# Mutating a minibinder against 5-formyltetrahydrofolate cyclo-ligase

The target was 5-formyltetrahydrofolate cyclo-ligase from Flammeovirgaceae.

Target sequence: MFAAQKAELRKEILKQRKELSTEEVNAQAEKLTVQLIDFVEKENVSCVHTYLPIQNELNTLPFVEYCLSKGIKIIVPKTLGERQMKNLDLESLEDLVEGKYKTLYPKSEKVFEGNYDMIIVPALAYDTNGGRLGYGAGYYDTFLKQHPHAVKIGLAYPFQVVESVPMEEHDVPLDMLFA

Starting binder: DDDAMYDLLKEFGLVRFLMAFIDYLEDKMKSDDEEERKKAEEILEKLKKGEATEEELEELMIKTQEWNEEEARKNQ

In silico complex, binder last:
Amino acid sequence: MFAAQKAELRKEILKQRKELSTEEVNAQAEKLTVQLIDFVEKENVSCVHTYLPIQNELNTLPFVEYCLSKGIKIIVPKTLGERQMKNLDLESLEDLVEGKYKTLYPKSEKVFEGNYDMIIVPALAYDTNGGRLGYGAGYYDTFLKQHPHAVKIGLAYPFQVVESVPMEEHDVPLDMLFA
Amino acid sequence: DDDAMYDLLKEFGLVRFLMAFIDYLEDKMKSDDEEERKKAEEILEKLKKGEATEEELEELMIKTQEWNEEEARKNQ
């Protein structure tokens, strides 16, 4: 599978995501937040690793707010370059500050070194067999290998669900997809 | 500058690629091949000025993906 085929799929998905209206973004966020809340309650989830949305990525903030209100631990990544992430406790959305390149991270920089019950993985495309097309940096594949027991979850707009995502040997599949 | 690069990548929906692009380009600026170093420096300068074209960003996406997959295979 050549990187050019992956890049063409990424281009198609990015175009559609850019064209989402505010109403469409909010509607999908509301729908999937209900499903995520139901899941964490049923499975007694206590520690969640999640991305913070940028641009029109599936908006995780309502779910994060719910978790914080219930004392469910939220851990968010700060990317460091050289394919490294620092995983930080998020105790309140008010703790977020802008870093270099306007990325958000908790100002306390309190590193979390424990285990996660679930990890929400950002991606551009998904299939129904655990395939995902990420951003091509390898940050999450390395991270997910280190946490084999965490439930690996994708969150998608309907257009992000495709028939098949090409997967390499080193790619870690998702366990669940909410769409 | 960093703000111009952010704004350029935001325009094309590529903000989340930012660190991956930087990692790739910094690796190529260490290459033994003078032409690779010059190309990487040129592209990084265009990014910092907000002047890279969509076609240049697409090629950068492909090259960065290829590089990361090769690096992942080396570390297996």

Every structure and effect described here was predicted, and none was measured.

## Around the target's His170, Tyr101 and Leu14

The first design made L14F+E69D in the binder. Its Leu14 had grazed the target's Leu14 and Gln55, while Glu69 formed a salt bridge with the target's Lys6 but lay near acidic Glu168. Predicted binding held steady, so the starting binder remained the running best. Phe14 packed against the target's Leu14. Asp69 traded the bridge for a hydrogen bond to His170 but sat near both Glu168 and Asp171, so repulsion probably persisted.

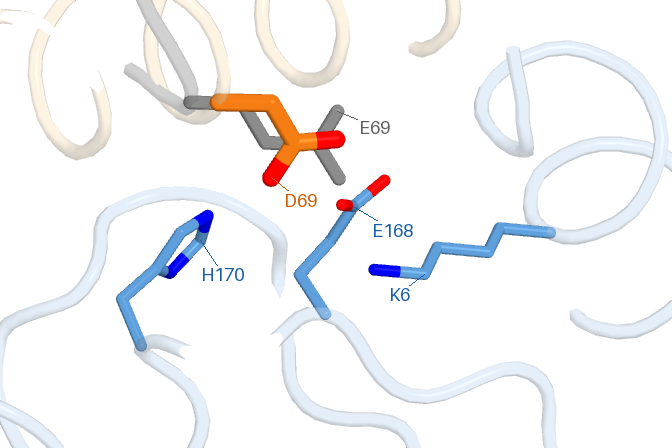
E69D beside the target's Lys6, Glu168 and His170, with the old side chain gray, the new one orange and target residues blue. Only one of the repeated predictions is pictured each time, with dashes for its possible hydrogen bonds; the discussion ignores those that don't recur across predictions.

D2F+M5F replaced two helix 1 residues that rested on the target's Tyr101. The variant was predicted to associate about as readily as the running best. Phe2 kept that contact and Phe5 made no lasting one, so the rings apparently added little.

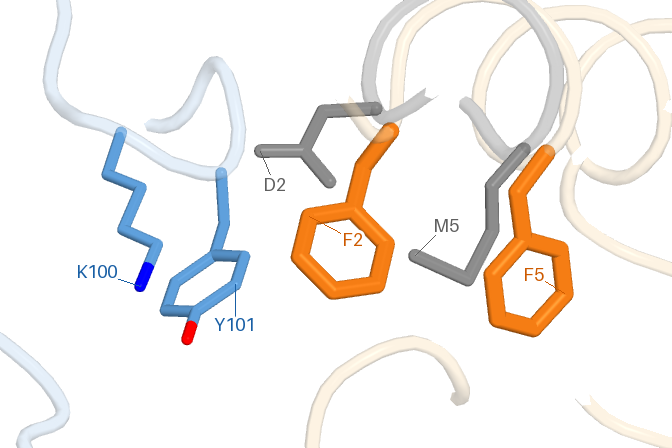
D2F+M5F near the target's Lys100 and Tyr101.

G13S+M19L changed Gly13, which skimmed the target's Leu14, Arg17 and Gln55, and Met19, which lay against its Thr79 and Tyr101. The modelled binder appeared to bind about as tightly. Ser13 touched the target's Leu14, and Leu19 added Leu80 to methionine's partners, plausibly an even exchange of hydrophobic side chains.

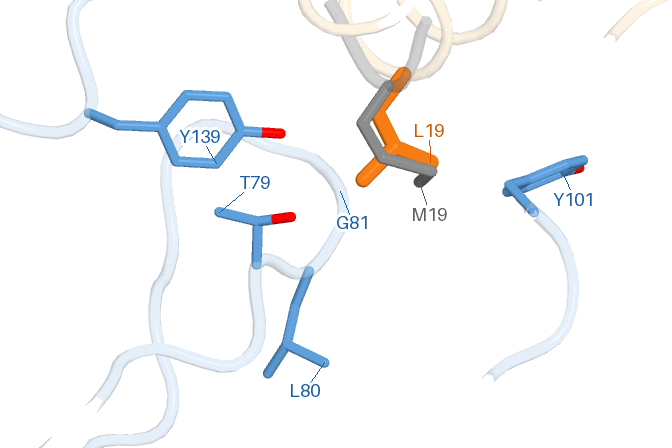
M19L with the target's Thr79, Leu80, Gly81, Tyr101 and Tyr139.

L14Y+N75D altered the binder's lightly engaged Leu14 and Asn75, which had no stable contact. The computed consequence for complex formation was negligible. Tyr14 leaned on the target's Leu14, as phenylalanine had, and Asp75 stayed unengaged.

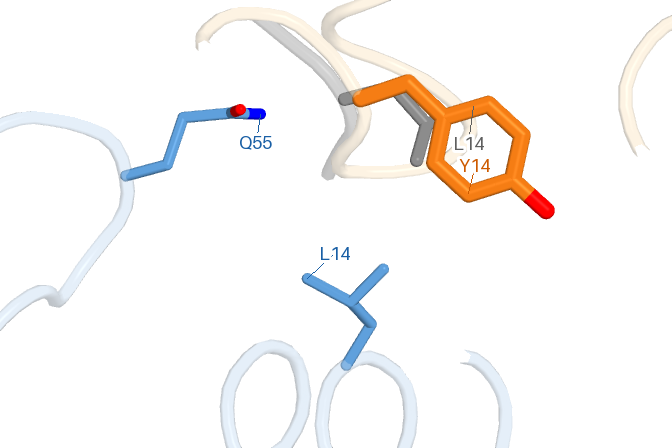
L14Y near the target's Leu14 and Gln55.

## Helix 4 and the target's charged face

In I22V+A72K, Ile22 had brushed the target's Tyr101 and Ala72 had rested on its His170. Predicted affinity was roughly preserved. Val22 remained marginal, while Lys72 formed salt bridges with Asp141 and Asp171. Exposed charges compete with water, which may explain the lack of benefit.

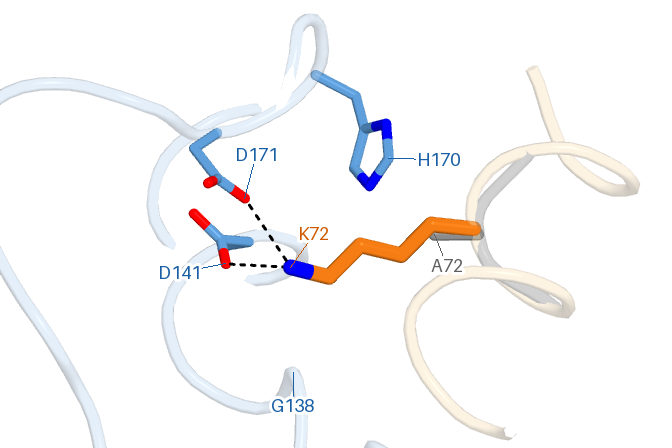
A72K with the target's Gly138, Asp141, His170 and Asp171.

Q65D+A72L replaced Ala72 again, along with Gln65, which touched the target's Ala3 and hydrogen-bonded to its Arg10. Predicted binding improved, and this became the running best. Asp65 formed salt bridges with Lys6 and Arg10, whereas Leu72 only skimmed the surface around Asp141. Matching an acid to that basic patch was the likelier cause, although neither mutation was tested alone.

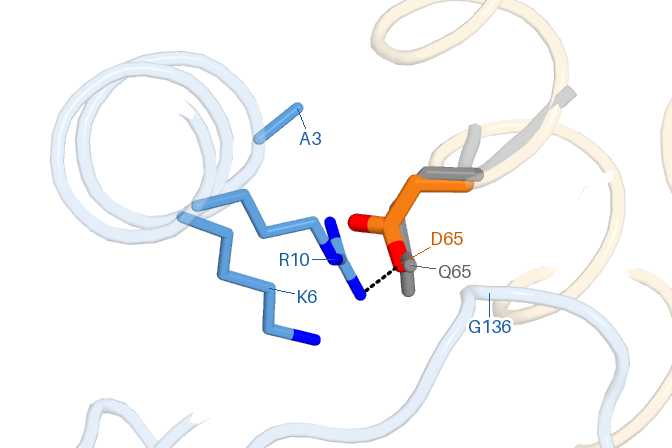
Q65D with the target's Ala3, Lys6, Arg10 and Gly136.

D23I+D65W replaced that bridging Asp65 and also Asp23, which touched the target's Gly81 and hydrogen-bonded to Tyr139 and the Glu82 backbone. Computed binding deteriorated versus the running best. Ile23 packed on Gly81 and Tyr139, and Trp65 spread over Phe2, Ala3, Lys6, Arg10 and Gly136. Nonpolar contact apparently could not repay the lost polar bonds.

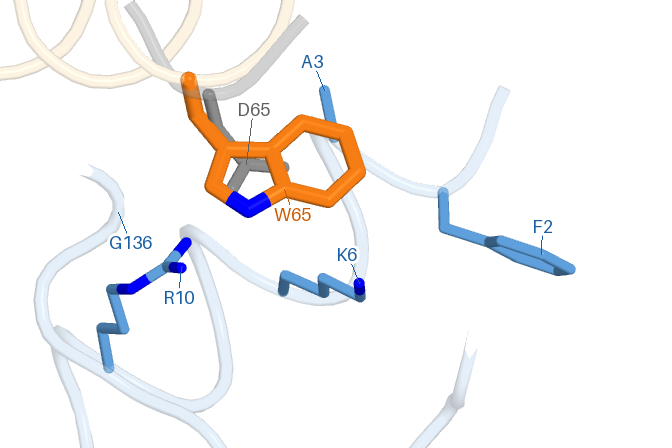
D65W against the target's Phe2, Ala3, Lys6, Arg10 and Gly136.

E71V+R73M changed Glu71 and Arg73, salt-bridged to the target's Arg83 and Glu168 respectively. The variant was expected to associate about as readily as the running best. Val71 still touched Arg83 and Met73 grazed His170, suggesting that the bridges near the binder's end were dispensable.

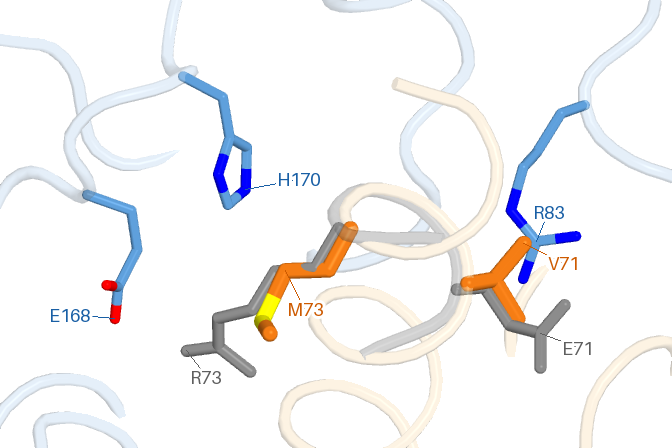
E71V+R73M beside the target's Arg83, Glu168 and His170.

## The target's Tyr135, Tyr101 and Glu168

F17Q+M19H altered helix 2, where Phe17 packed against the target's Arg10, Leu14, Leu124 and Tyr135, and Met19 against its Thr79, Tyr101 and Tyr139. The modelled binder appeared to bind more tightly and became the running best. Gln17 stayed against Tyr135 and hydrogen-bonded to its backbone, while His19 kept the Tyr101 contact. The binder's Asp23 lost its bond to Tyr139, but Asn68 regained one to the Gly136 backbone. Satisfying the target's backbone may have outweighed the lost packing, though the credit belonged to the pair.

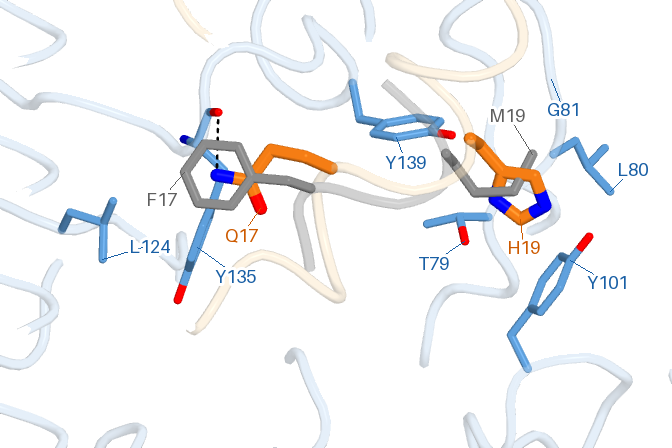
F17Q+M19H among the target's Thr79, Leu80, Gly81, Tyr101, Leu124, Tyr135 and Tyr139.

L18I+E69N changed Leu18, which rested on the target's Tyr101, and Glu69, which bonded to its Lys6 and His170 but crowded acidic Glu168 and Asp171. The computed consequence was a gain in binding, and both mutations joined the running best. Ile18 kept the Tyr101 contact, and Asn69 hydrogen-bonded to Glu168 and His170. A neutral amide probably relieved the repulsion that the earlier aspartate had retained.

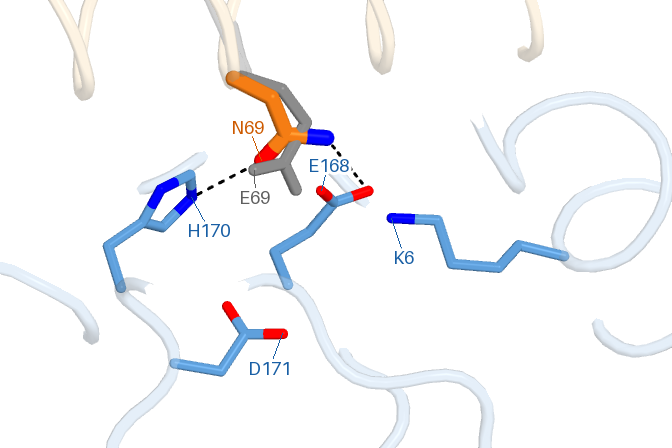
E69N with the target's Lys6, Glu168, His170 and Asp171.

## Along the binder's helices

D2L+N68E replaced Asp2, which formed a salt bridge with the target's Lys100 and touched Tyr101, and Asn68, which hydrogen-bonded to its Arg83 and Gly136 backbone. Predicted affinity fell sharply. Leu2 merely packed on Lys100. Glu68 paired with Arg83 but lost the backbone bond, and the binder's Asp65 let go of Lys6. Unlike asparagine, glutamate cannot ordinarily donate a hydrogen bond, which may have mattered, as may the lost Lys100 bridge.

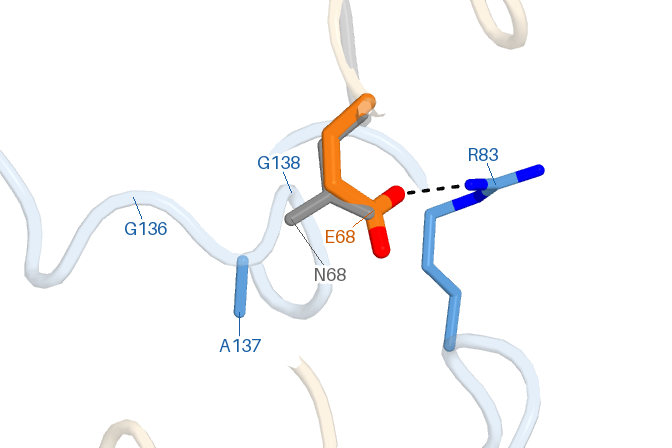
N68E beside the target's Arg83, Gly136, Ala137 and Gly138.

L14A+L72K changed the binder's marginal Leu14 and its Leu72, by now settled against the target's Asp141 and His170. Predicted binding deteriorated. Ala14 lost steady contact, while Lys72 bridged to Asp141 and still touched His170. Lysine again brought no evident benefit, though shortening residue 14 could also have caused the loss.

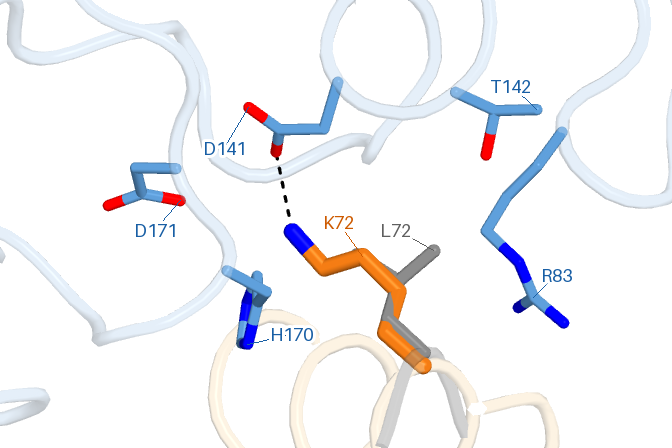
L72K with the target's Arg83, Asp141, Thr142, His170 and Asp171.

In D3Q+E66F, Asp3 had skimmed the target's Lys102 and Glu66 had rested on its Ala3. Computed binding was far weaker than for the running best. Gln3 remained marginal and Phe66 only brushed Gly136 and Ala137. Elsewhere, the binder's Glu11, Asp65 and Asn69 lost their respective side-chain bonds to Lys18, Lys6 and Glu168, so the bulky ring may have unsettled the fit.

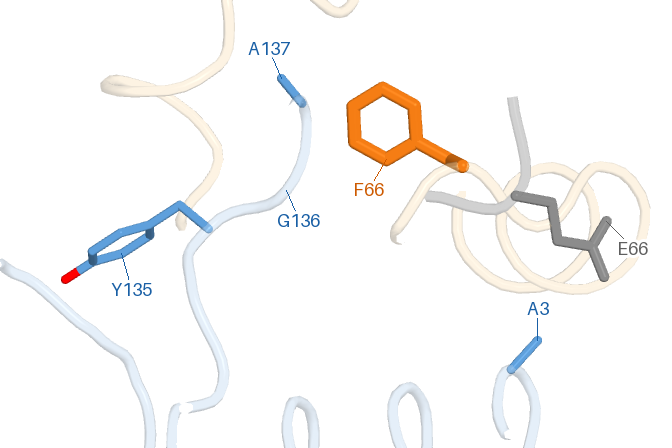
E66F near the target's Ala3, Tyr135, Gly136 and Ala137.

D7E+E58D swapped acids at Asp7, which had no lasting contact, and Glu58, salt-bridged to the target's Lys11. The variant was predicted to associate about as readily as the running best. Glu7 stayed free and Asp58 kept the bridge, so length seemed unimportant here.

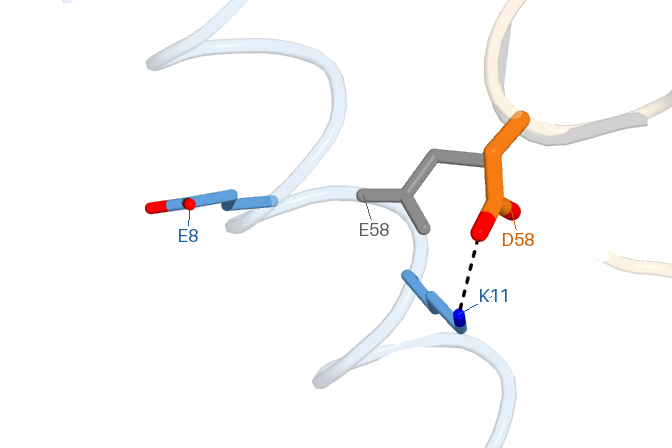
E58D beside the target's Glu8 and Lys11.

A20V+D23Q enlarged Ala20, which touched the target's Ala137, and Asp23, which met its Gly81 and hydrogen-bonded to the Glu82 backbone. The modelled binder appeared to bind less tightly. Val20 and Gln23 retained those contacts, while the binder's Asp65 came near acidic Glu168. The contacts did not clearly explain the loss.

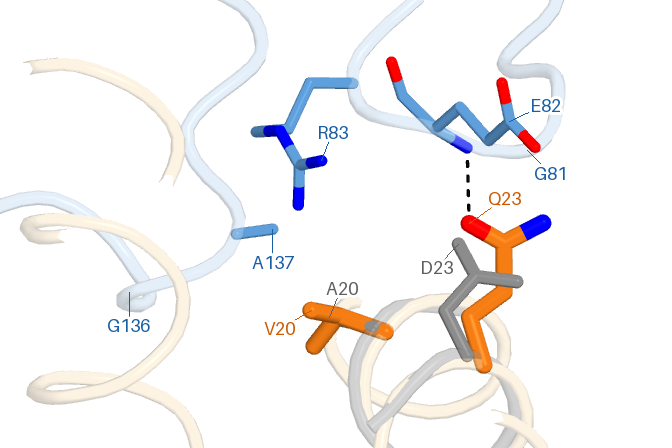
A20V+D23Q with the target's Gly81, Glu82, Arg83, Gly136 and Ala137.

## The whole interface

The best design overall carried F17Q+L18I+M19H+Q65D+E69N+A72L. It was predicted to bind far better than the starting binder, with a confidently modelled interface.

Final binder: DDDAMYDLLKEFGLVRQIHAFIDYLEDKMKSDDEEERKKAEEILEKLKKGEATEEELEELMIKTDEWNNEELRKNQ

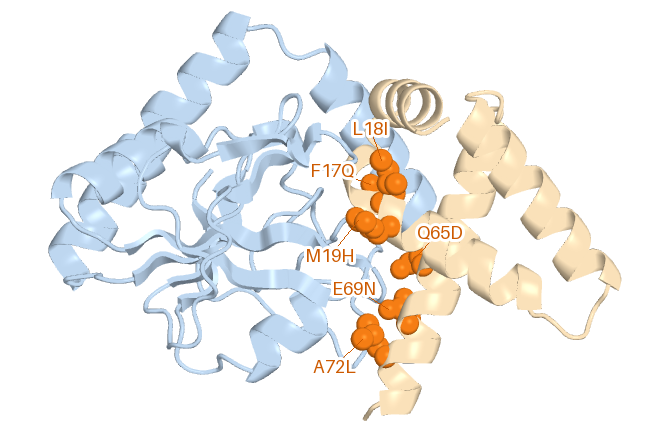
The final complex, with the target pale blue, the binder pale orange and the side chains that differ from the start as orange spheres.

The predictions favored a binder that matched the target's charges and hydrogen-bonded to its loops. On helix 4, that meant Asp65 facing the target's Lys6 and Arg10, either acid at 58 facing Lys11, neutral Asn69 beside Glu168 and His170, and Leu72 against Asp141 and His170. Binder residues Gln17, Asp23 and Asn68 bonded to the backbones of the target's Tyr135, Glu82 and Gly136, respectively. The binder's Arg16, never varied, paired with Glu57, while its Ile18, His19 and helix 1 packed around Tyr101.

The predictions argued against an acid at binder position 69, bulky aromatics at 65 or 66, glutamate at 68, lysine in place of Leu72, and larger side chains at 20 and 23. Because mutations came in pairs, each preference remained an inference, and extra packing or an extra salt bridge did not reliably strengthen predicted binding.